The target is 2-phospho-L-lactate guanylyltransferase from Actinomycetota.

Target sequence: MTHSIAVLIPVKSFADAKHRLAEVMGANERAALARNMAETVIAAAAPLPVTVVCDDQQVADWATGQGAAVVWADQPGLNAAVQCGVTALAAQGVAQVVVAHGDLPRATQLAPCAEFVGVTLVPDRHNDGTPVAVVPAEAGFVFAYGPGSYAKHVAEAERLGLPWRSLRDPDLGHDVDEPDDLEGAGL

Starting minibinder sequence: NDKNKRYFEIALYIKDGKYILEISYFKGDEELAFAKFTIKPKDFSYERLIRLINETMAIMRKR

Backbone model:
Amino acid sequence: MTHSIAVLIPVKSFADAKHRLAEVMGANERAALARNMAETVIAAAAPLPVTVVCDDQQVADWATGQGAAVVWADQPGLNAAVQCGVTALAAQGVAQVVVAHGDLPRATQLAPCAEFVGVTLVPDRHNDGTPVAVVPAEAGFVFAYGPGSYAKHVAEAERLGLPWRSLRDPDLGHDVDEPDDLEGAGL
Amino acid sequence: NDKNKRYFEIALYIKDGKYILEISYFKGDEELAFAKFTIKPKDFSYERLIRLINETMAIMRKR
Repeated sequence: MTHSIAVLIPVKSFADAKHRLAEVMGANERAALARNMAETVIAAAAPLPVTVVCDDQQVADWATGQGAAVVWADQPGLNAAVQCGVTALAAQGVAQVVVAHGDLPRATQLAPCAEFVGVTLVPDRHNDGTPVAVVPAEAGFVFAYGPGSYAKHVAEAERLGLPWRSLRDPDLGHDVDEPDDLEGAGL
Repeated sequence: NDKNKRYFEIALYIKDGKYILEISYFKGDEELAFAKFTIKPKDFSYERLIRLINETMAIMRKR
């Protein structure tokens, strides 16, 4: 049976995770934090199927243990990994892809993000990043993660002539990348 | 309870020969969601427009 909606989570090496937290956390603590947050995001995806896109064997083994499918990213960088994962899911017949970052410790439910037909963009609390983006798998949506990604993703939905919505969710919009983000994360 | 009042603002206008439908969902002064549709004239009808508005509002109202 083909899944209409799937969650895609790009996950980097846990050993090299969250370098910006190095001033407040040791390497083992950062790896454990990254893994725990990714597990929280996987749990928030239920009942949707999860695919992890990665380029690290330890992450691939971990993802399989979590019950997720694995797509290997053959090019470096977040944008390339997400494009690769979306392409793979489209080839499997997935109609909508929920792309969720793995560093959302307050995430509880991702499925409602996919209820809108079109593009759904969940901005972070600064209206800068895009912790969650839902796109039609075959639309040719070009991801632009990095500074200002939310506005760039709005422009991409407009370029493609797709219906789109912004969805403000304080929990999904709380990603953890810098020491200040730890406050309010429940960690 | 104006800070807890939930409401929609709906705009329909023409830009570049196409109908633009915008739906905003608010709680007080806070925008909880925004949606935008571009509708080609060949696809436009009042029946389809009303259906689209109602479906979108039903999704947004779950917030």

All structures and changes in binding described here are computational predictions, not laboratory measurements.

## Variant 1: R63N

R63N is expected to leave binding about the same. In the starting design, Arg63 ends the binder chain, resting against target Leu167 and forming a salt bridge with target Asp169. The shorter, neutral asparagine loses the bridge and only grazes Leu167, which suggests that the charge pair brings little net benefit. The starting design remains the parent, the best design so far and the basis for the next variant.

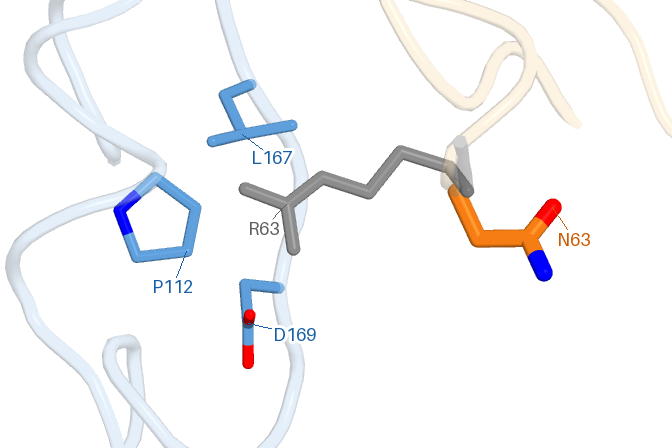
R63N beside target Pro112, Leu167 and Asp169, with the old side chain in gray, the new one in orange and target residues in blue. Only one of the repeated predictions is pictured each time, with dashes for its possible hydrogen bonds; the discussion ignores those that don't recur across predictions.

## Variant 2: N54T

The replacement N54T, in the binder's helix, is expected to help. Neither asparagine nor threonine makes a lasting contact with the target here, so the contacts do not explain the gain. This variant becomes the parent.

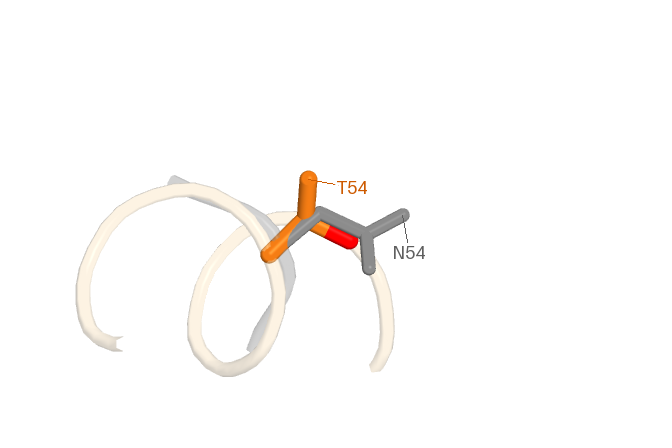
N54T, with no target residue near enough to be drawn.

## Variant 3: E30R and F37Q

Together, E30R and F37Q in the binder's third strand are expected to hurt badly, and neither is kept. Position 30 has no steady target contact with either side chain. Binder Phe37 lies against target Phe116 and Pro163, whereas glutamine retains only Pro163. New contacts from binder Glu31 to target Arg168 and binder Ile59 to target Phe116 do not compensate. Placing a polar amide on a nonpolar patch is the likelier cause, although the two replacements are not tested separately.

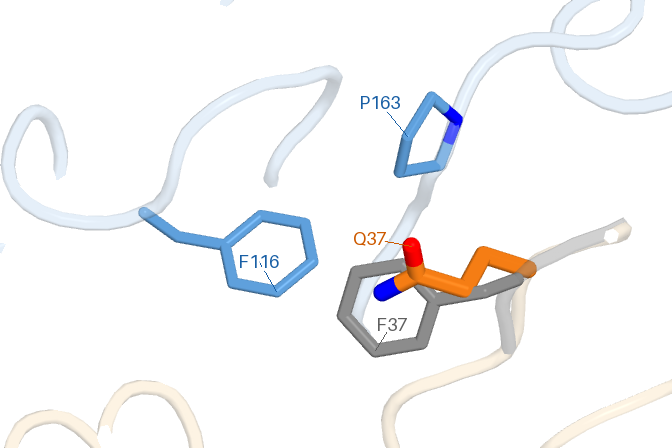
F37Q with target Phe116 and Pro163.

## Variant 4: F37W

F37W is expected to hurt substantially, so the parent stands. Tryptophan reaches the same target residues as phenylalanine, Phe116 and Pro163, and lost contacts therefore cannot account for the result. The site may be sensitive to ring size and shape as well as to hydrophobic character.

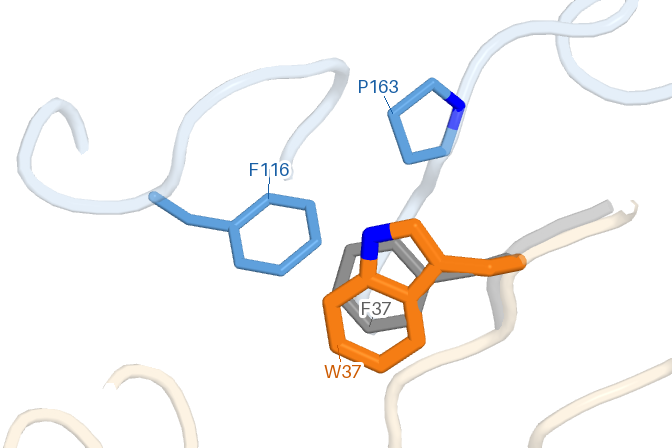
F37W beside target Phe116 and Pro163.

## Variant 5: P41K

Little change is expected from P41K, which is not carried forward. This binder loop position has no stable contact with the target before or after, consistent with its tolerance of a flexible, charged residue in place of a rigid one.

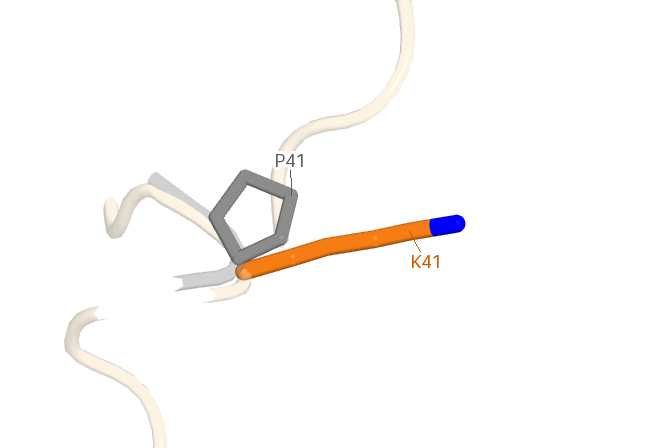
P41K, with no target residue close enough to show.

## Variant 6: L32R and F37H

Combining L32R with F37H is expected to hurt severely, and the parent is retained. In the parent's third strand, Leu32 makes a backbone hydrogen bond with the backbone of target Arg168, while Phe37 covers target Phe116 and Pro163. The variant cannot be placed reliably on the target, so its contacts are unknown. Arginine could in principle keep a backbone bond, which casts suspicion on the smaller, more polar histidine without isolating its effect.

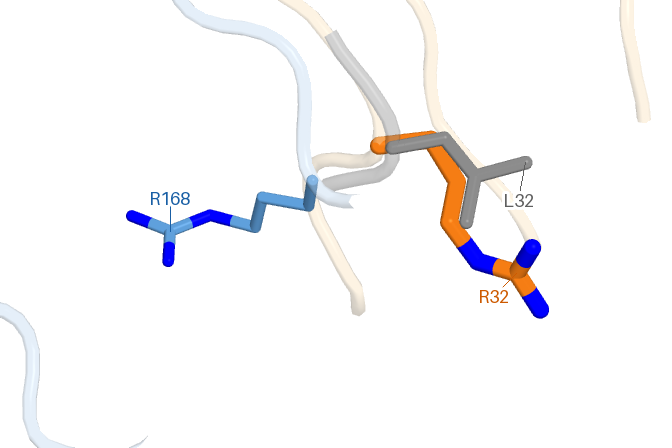
L32R with target Arg168.

## Variant 7: F37L

On its own, F37L is expected to hurt greatly and is discarded. The parent's contacts with target Phe116 and Pro163 give way to an uncertain binding arrangement. Leucine is nonpolar but lacks a flat aromatic face. Taken with the tryptophan result, this suggests that the patch favors the particular shape of phenylalanine.

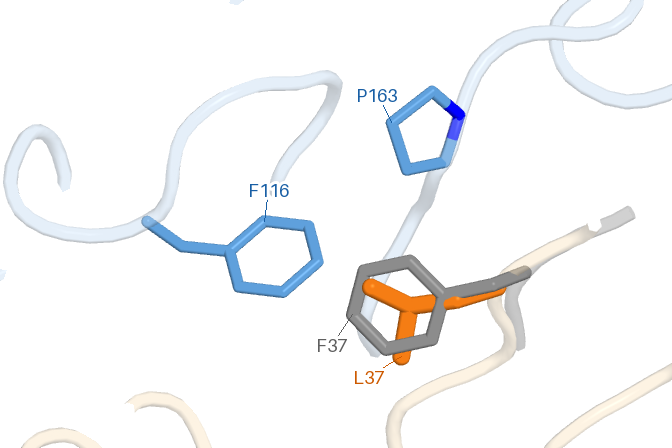
F37L next to target Phe116 and Pro163.

## Variant 8: E31Q and K36E

The third-strand pair E31Q and K36E is expected to hurt sharply, leaving the parent in place. Binder Glu31 only brushes target Ser166 and Arg168. Binder Lys36 is far more involved: it forms a salt bridge with target Glu158, lies along target Trp164 and hydrogen-bonds to that residue backbone to backbone. No dependable placement emerges for the variant. A glutamate at position 36 would plausibly repel Glu158, though a contribution from E31Q cannot be excluded.

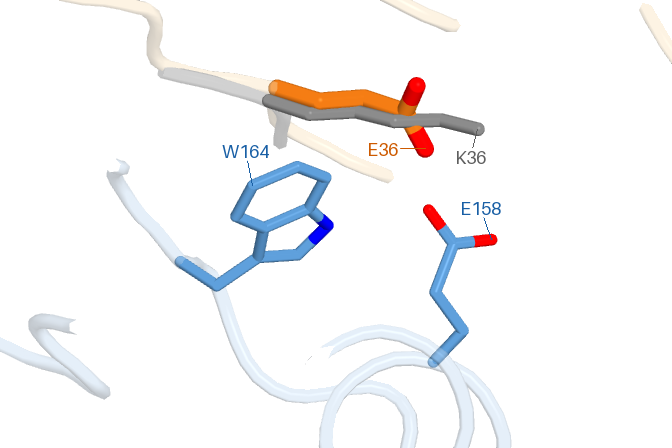
K36E with target Glu158 and Trp164, the variant overlaid on the earlier design's pose.

## Variant 9: R63Q

At the binder's C-terminus, R63Q is expected to help. Glutamine stays against target Leu167 but gives up arginine's salt bridge with target Asp169 and its hydrogen bond to the backbone of target Arg168. Elsewhere, binder Glu31 gains a salt bridge with Arg168, and the backbone of binder Phe34 gains a hydrogen bond to target Ser166.

The benefit may thus be indirect, arising along the strand. Glutamine is also one methylene longer than asparagine, which may explain why it holds the Leu167 contact better. The new parent carries N54T and R63Q.

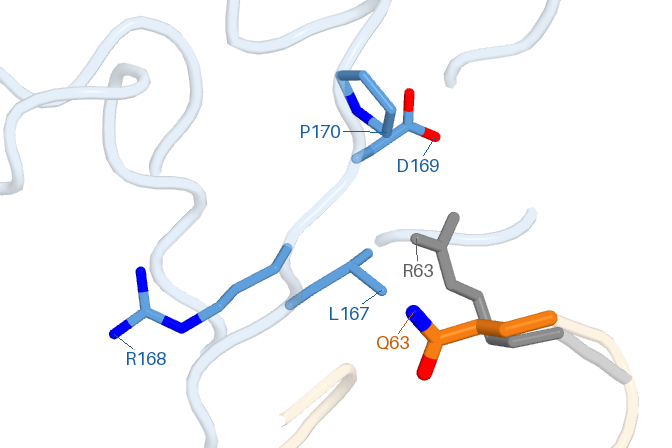
R63Q among target Leu167, Arg168, Asp169 and Pro170.

## Variant 10: K40P

K40P is expected to make no appreciable difference and is not adopted. Neither residue engages the target steadily from this binder loop. Proline restricts the backbone and removes a positive charge, and the loop appears to tolerate both.

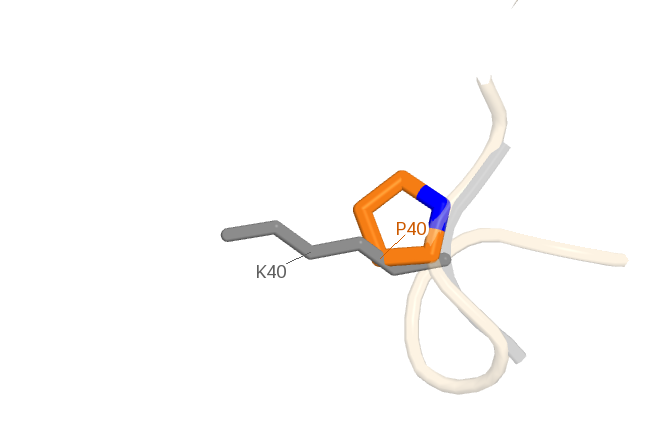
K40P, with no target residue within drawing range.

## Variant 11: A35F and K36R

Introducing A35F and K36R together is expected to hurt heavily, so both are dropped. In the parent's third strand, the small Ala35 sits against target Phe116 and Arg165, and Lys36 pairs with target Glu158. The variant's position on the target is too uncertain for contacts to be assigned. Because arginine preserves the positive charge, crowding by the new phenyl ring is a reasonable explanation, but arginine's bulkier head could also fit poorly.

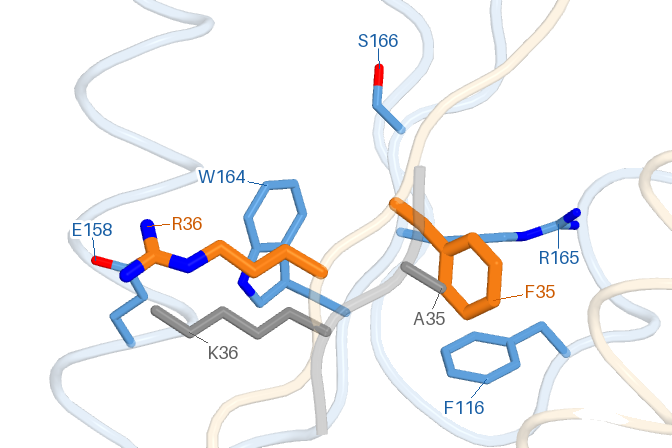
K36R and A35F with target Phe116, Glu158, Trp164, Arg165 and Ser166.

## Variant 12: F37A and I59K

F37A with I59K is expected to hurt severely, and the parent is unchanged. Both original binder residues touch target Phe116: Phe37 from the strand, where it also meets target Pro163, and Ile59 from the helix, where it also meets target Glu115. The prediction yields no trustworthy complex for the variant. Removing the ring and adding a charge probably disrupts this nonpolar cluster, although the share due to each is unknown.

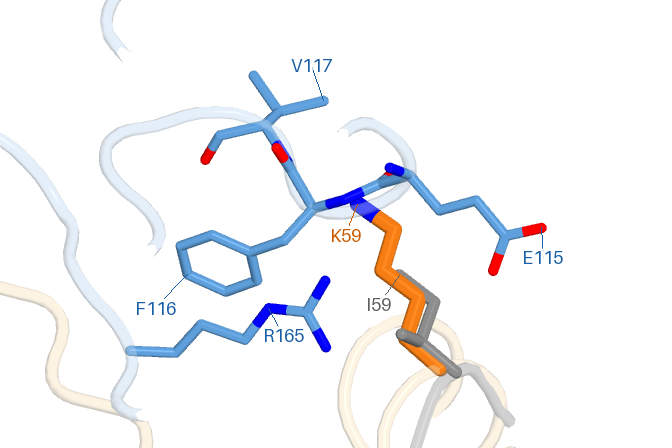
I59K with target Glu115, Phe116, Val117 and Arg165, the variant overlaid on the earlier design's pose.

## Variant 13: K36M

The single replacement K36M is expected to hurt greatly and is not kept. Methionine preserves the side-chain contacts with target Glu158 and Trp164, as well as the backbone hydrogen bond to Trp164, but cannot form the salt bridge with Glu158. Since the two side chains are similar in length and flexibility, the comparison points to lysine's positive charge as the important feature.

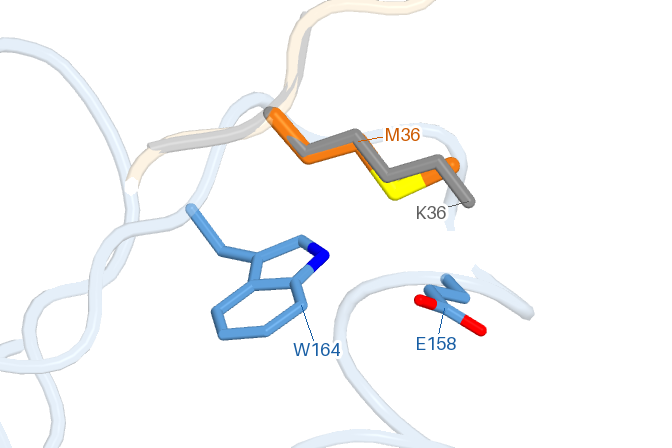
K36M beside target Glu158 and Trp164.

## Variant 14: F37I and Q63H

Paired, F37I and Q63H are expected to hurt by a wide margin, and the parent stays. Binder Ile37 still meets target Phe116 and Pro163. Binder His63 keeps target Leu167 and adds contact with target Arg168, including a hydrogen bond to its backbone. Binder Thr56 now reaches Phe116, while binder Phe34 loses the extra hydrogen bond to target Ser166.

These contacts do not readily explain so large a loss. The earlier results at position 37 make the branched isoleucine a likely cause, but histidine may contribute.

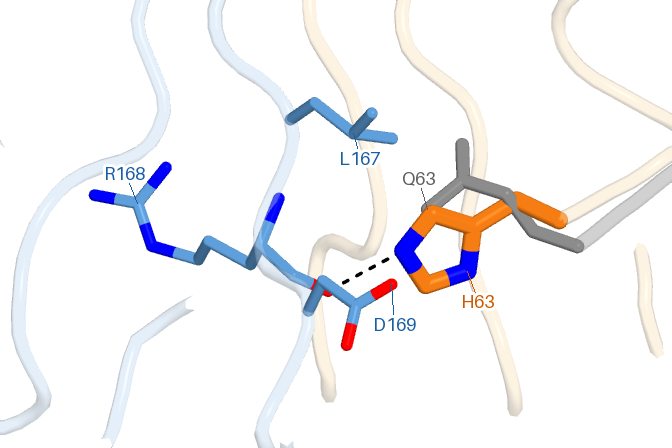
Q63H with target Leu167, Arg168 and Asp169.

## Variant 15: A33D and I50E

The combination of A33D and I50E is expected to help. In the binder's third strand, Ala33 makes only a glancing contact with target Ser166, whereas Asp33 lies against target Arg165 and forms a salt bridge with it. Position 50, in the binder's helix, has no persistent target contact in either form. The gain comes despite loss of the extra hydrogen bond between binder Phe34 and Ser166.

The new charge pair is the most evident explanation, although an effect of I50E on the binder itself remains possible. Both replacements join N54T and R63Q in the new parent.

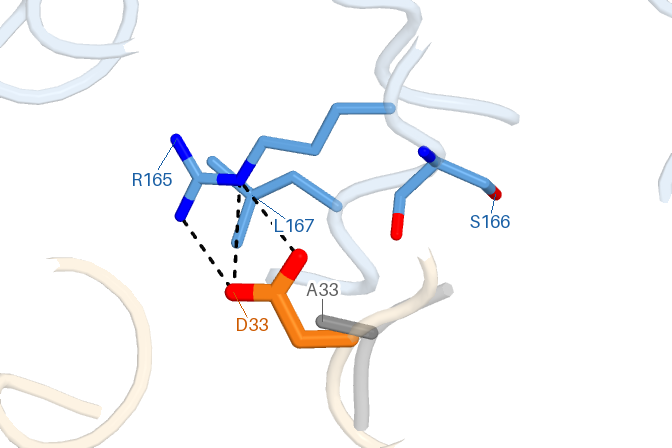
A33D with target Arg165, Ser166 and Leu167.

## Variant 16: Q63R

Restoring arginine through Q63R is expected to be roughly neutral, so the parent keeps glutamine. Binder Arg63 maintains contact with target Leu167 and hydrogen-bonds to the backbone of target Arg168, but it also brings its positive charge near target Arg165. These effects may cancel. The earlier advantage of glutamine over arginine thus appears to depend on the surrounding sequence.

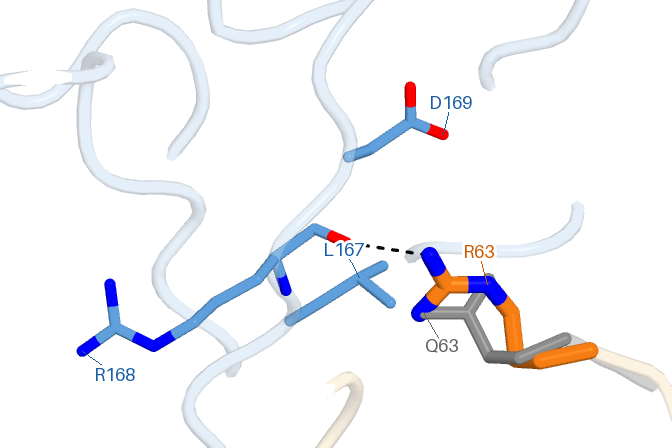
Q63R beside target Leu167, Arg168 and Asp169.

## Variant 17: I59Y

In the binder's helix, I59Y is expected to hurt substantially, and it is not retained. Like isoleucine, tyrosine contacts target Glu115 and Phe116, and it adds a hydrogen bond to the Glu115 backbone. Binder Asp33 also gains contact with target Leu167. The added contacts do not explain the loss, though the larger ring may strain the fit around Phe116.

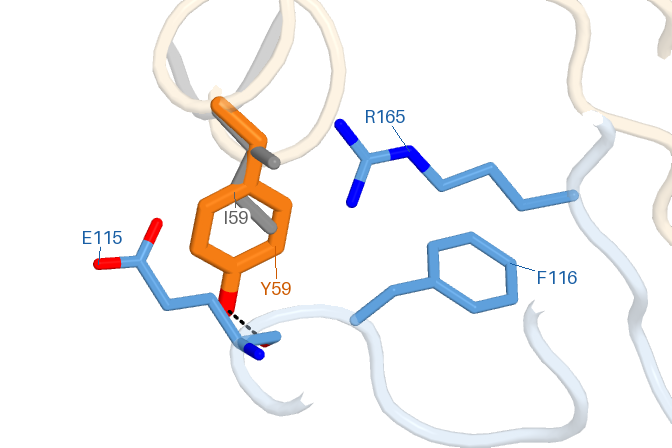
I59Y with target Glu115, Phe116 and Arg165.

## The final design and what the target favors

The best design overall is variant 15, which carries A33D, I50E, N54T and R63Q. It is predicted to bind far better than the starting design, and its interface is modelled with confidence.

Final sequence: NDKNKRYFEIALYIKDGKYILEISYFKGDEELDFAKFTIKPKDFSYERLERLITETMAIMRKQ

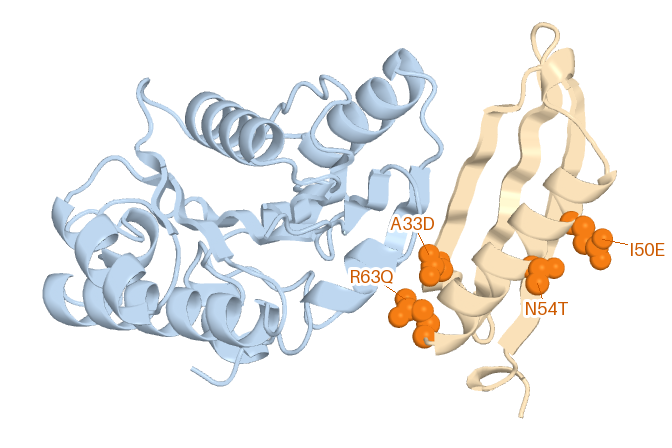
The whole final complex, with the target in pale blue, the binder in pale orange and side chains that differ from the start as orange spheres.

The predictions favor a binder strand that pairs with the target's strand, with backbone hydrogen bonds from binder Leu32, Phe34 and Lys36 to target Arg168, Ser166 and Trp164, respectively. The clearest side-chain preferences are lysine at 36, opposite target Glu158, and phenylalanine at 37, against target Phe116 and Pro163. Binder Ala35 and Ile59 complete a compact nonpolar group around Phe116, and binder Lys62 pairs with target Glu115. Aspartate at 33, facing target Arg165, appears favorable, though it is tested only alongside I50E. Binder position 63 is more permissive, with glutamine against target Leu167 a good choice, and loop positions 40 and 41 tolerate the replacements tried.

The predictions argue against replacing binder Phe37, even with another hydrophobic residue, removing the positive charge at 36, or enlarging Ile59 to tyrosine. On the weaker evidence of paired replacements, they also disfavor bulk at 35 and a positive charge at 59.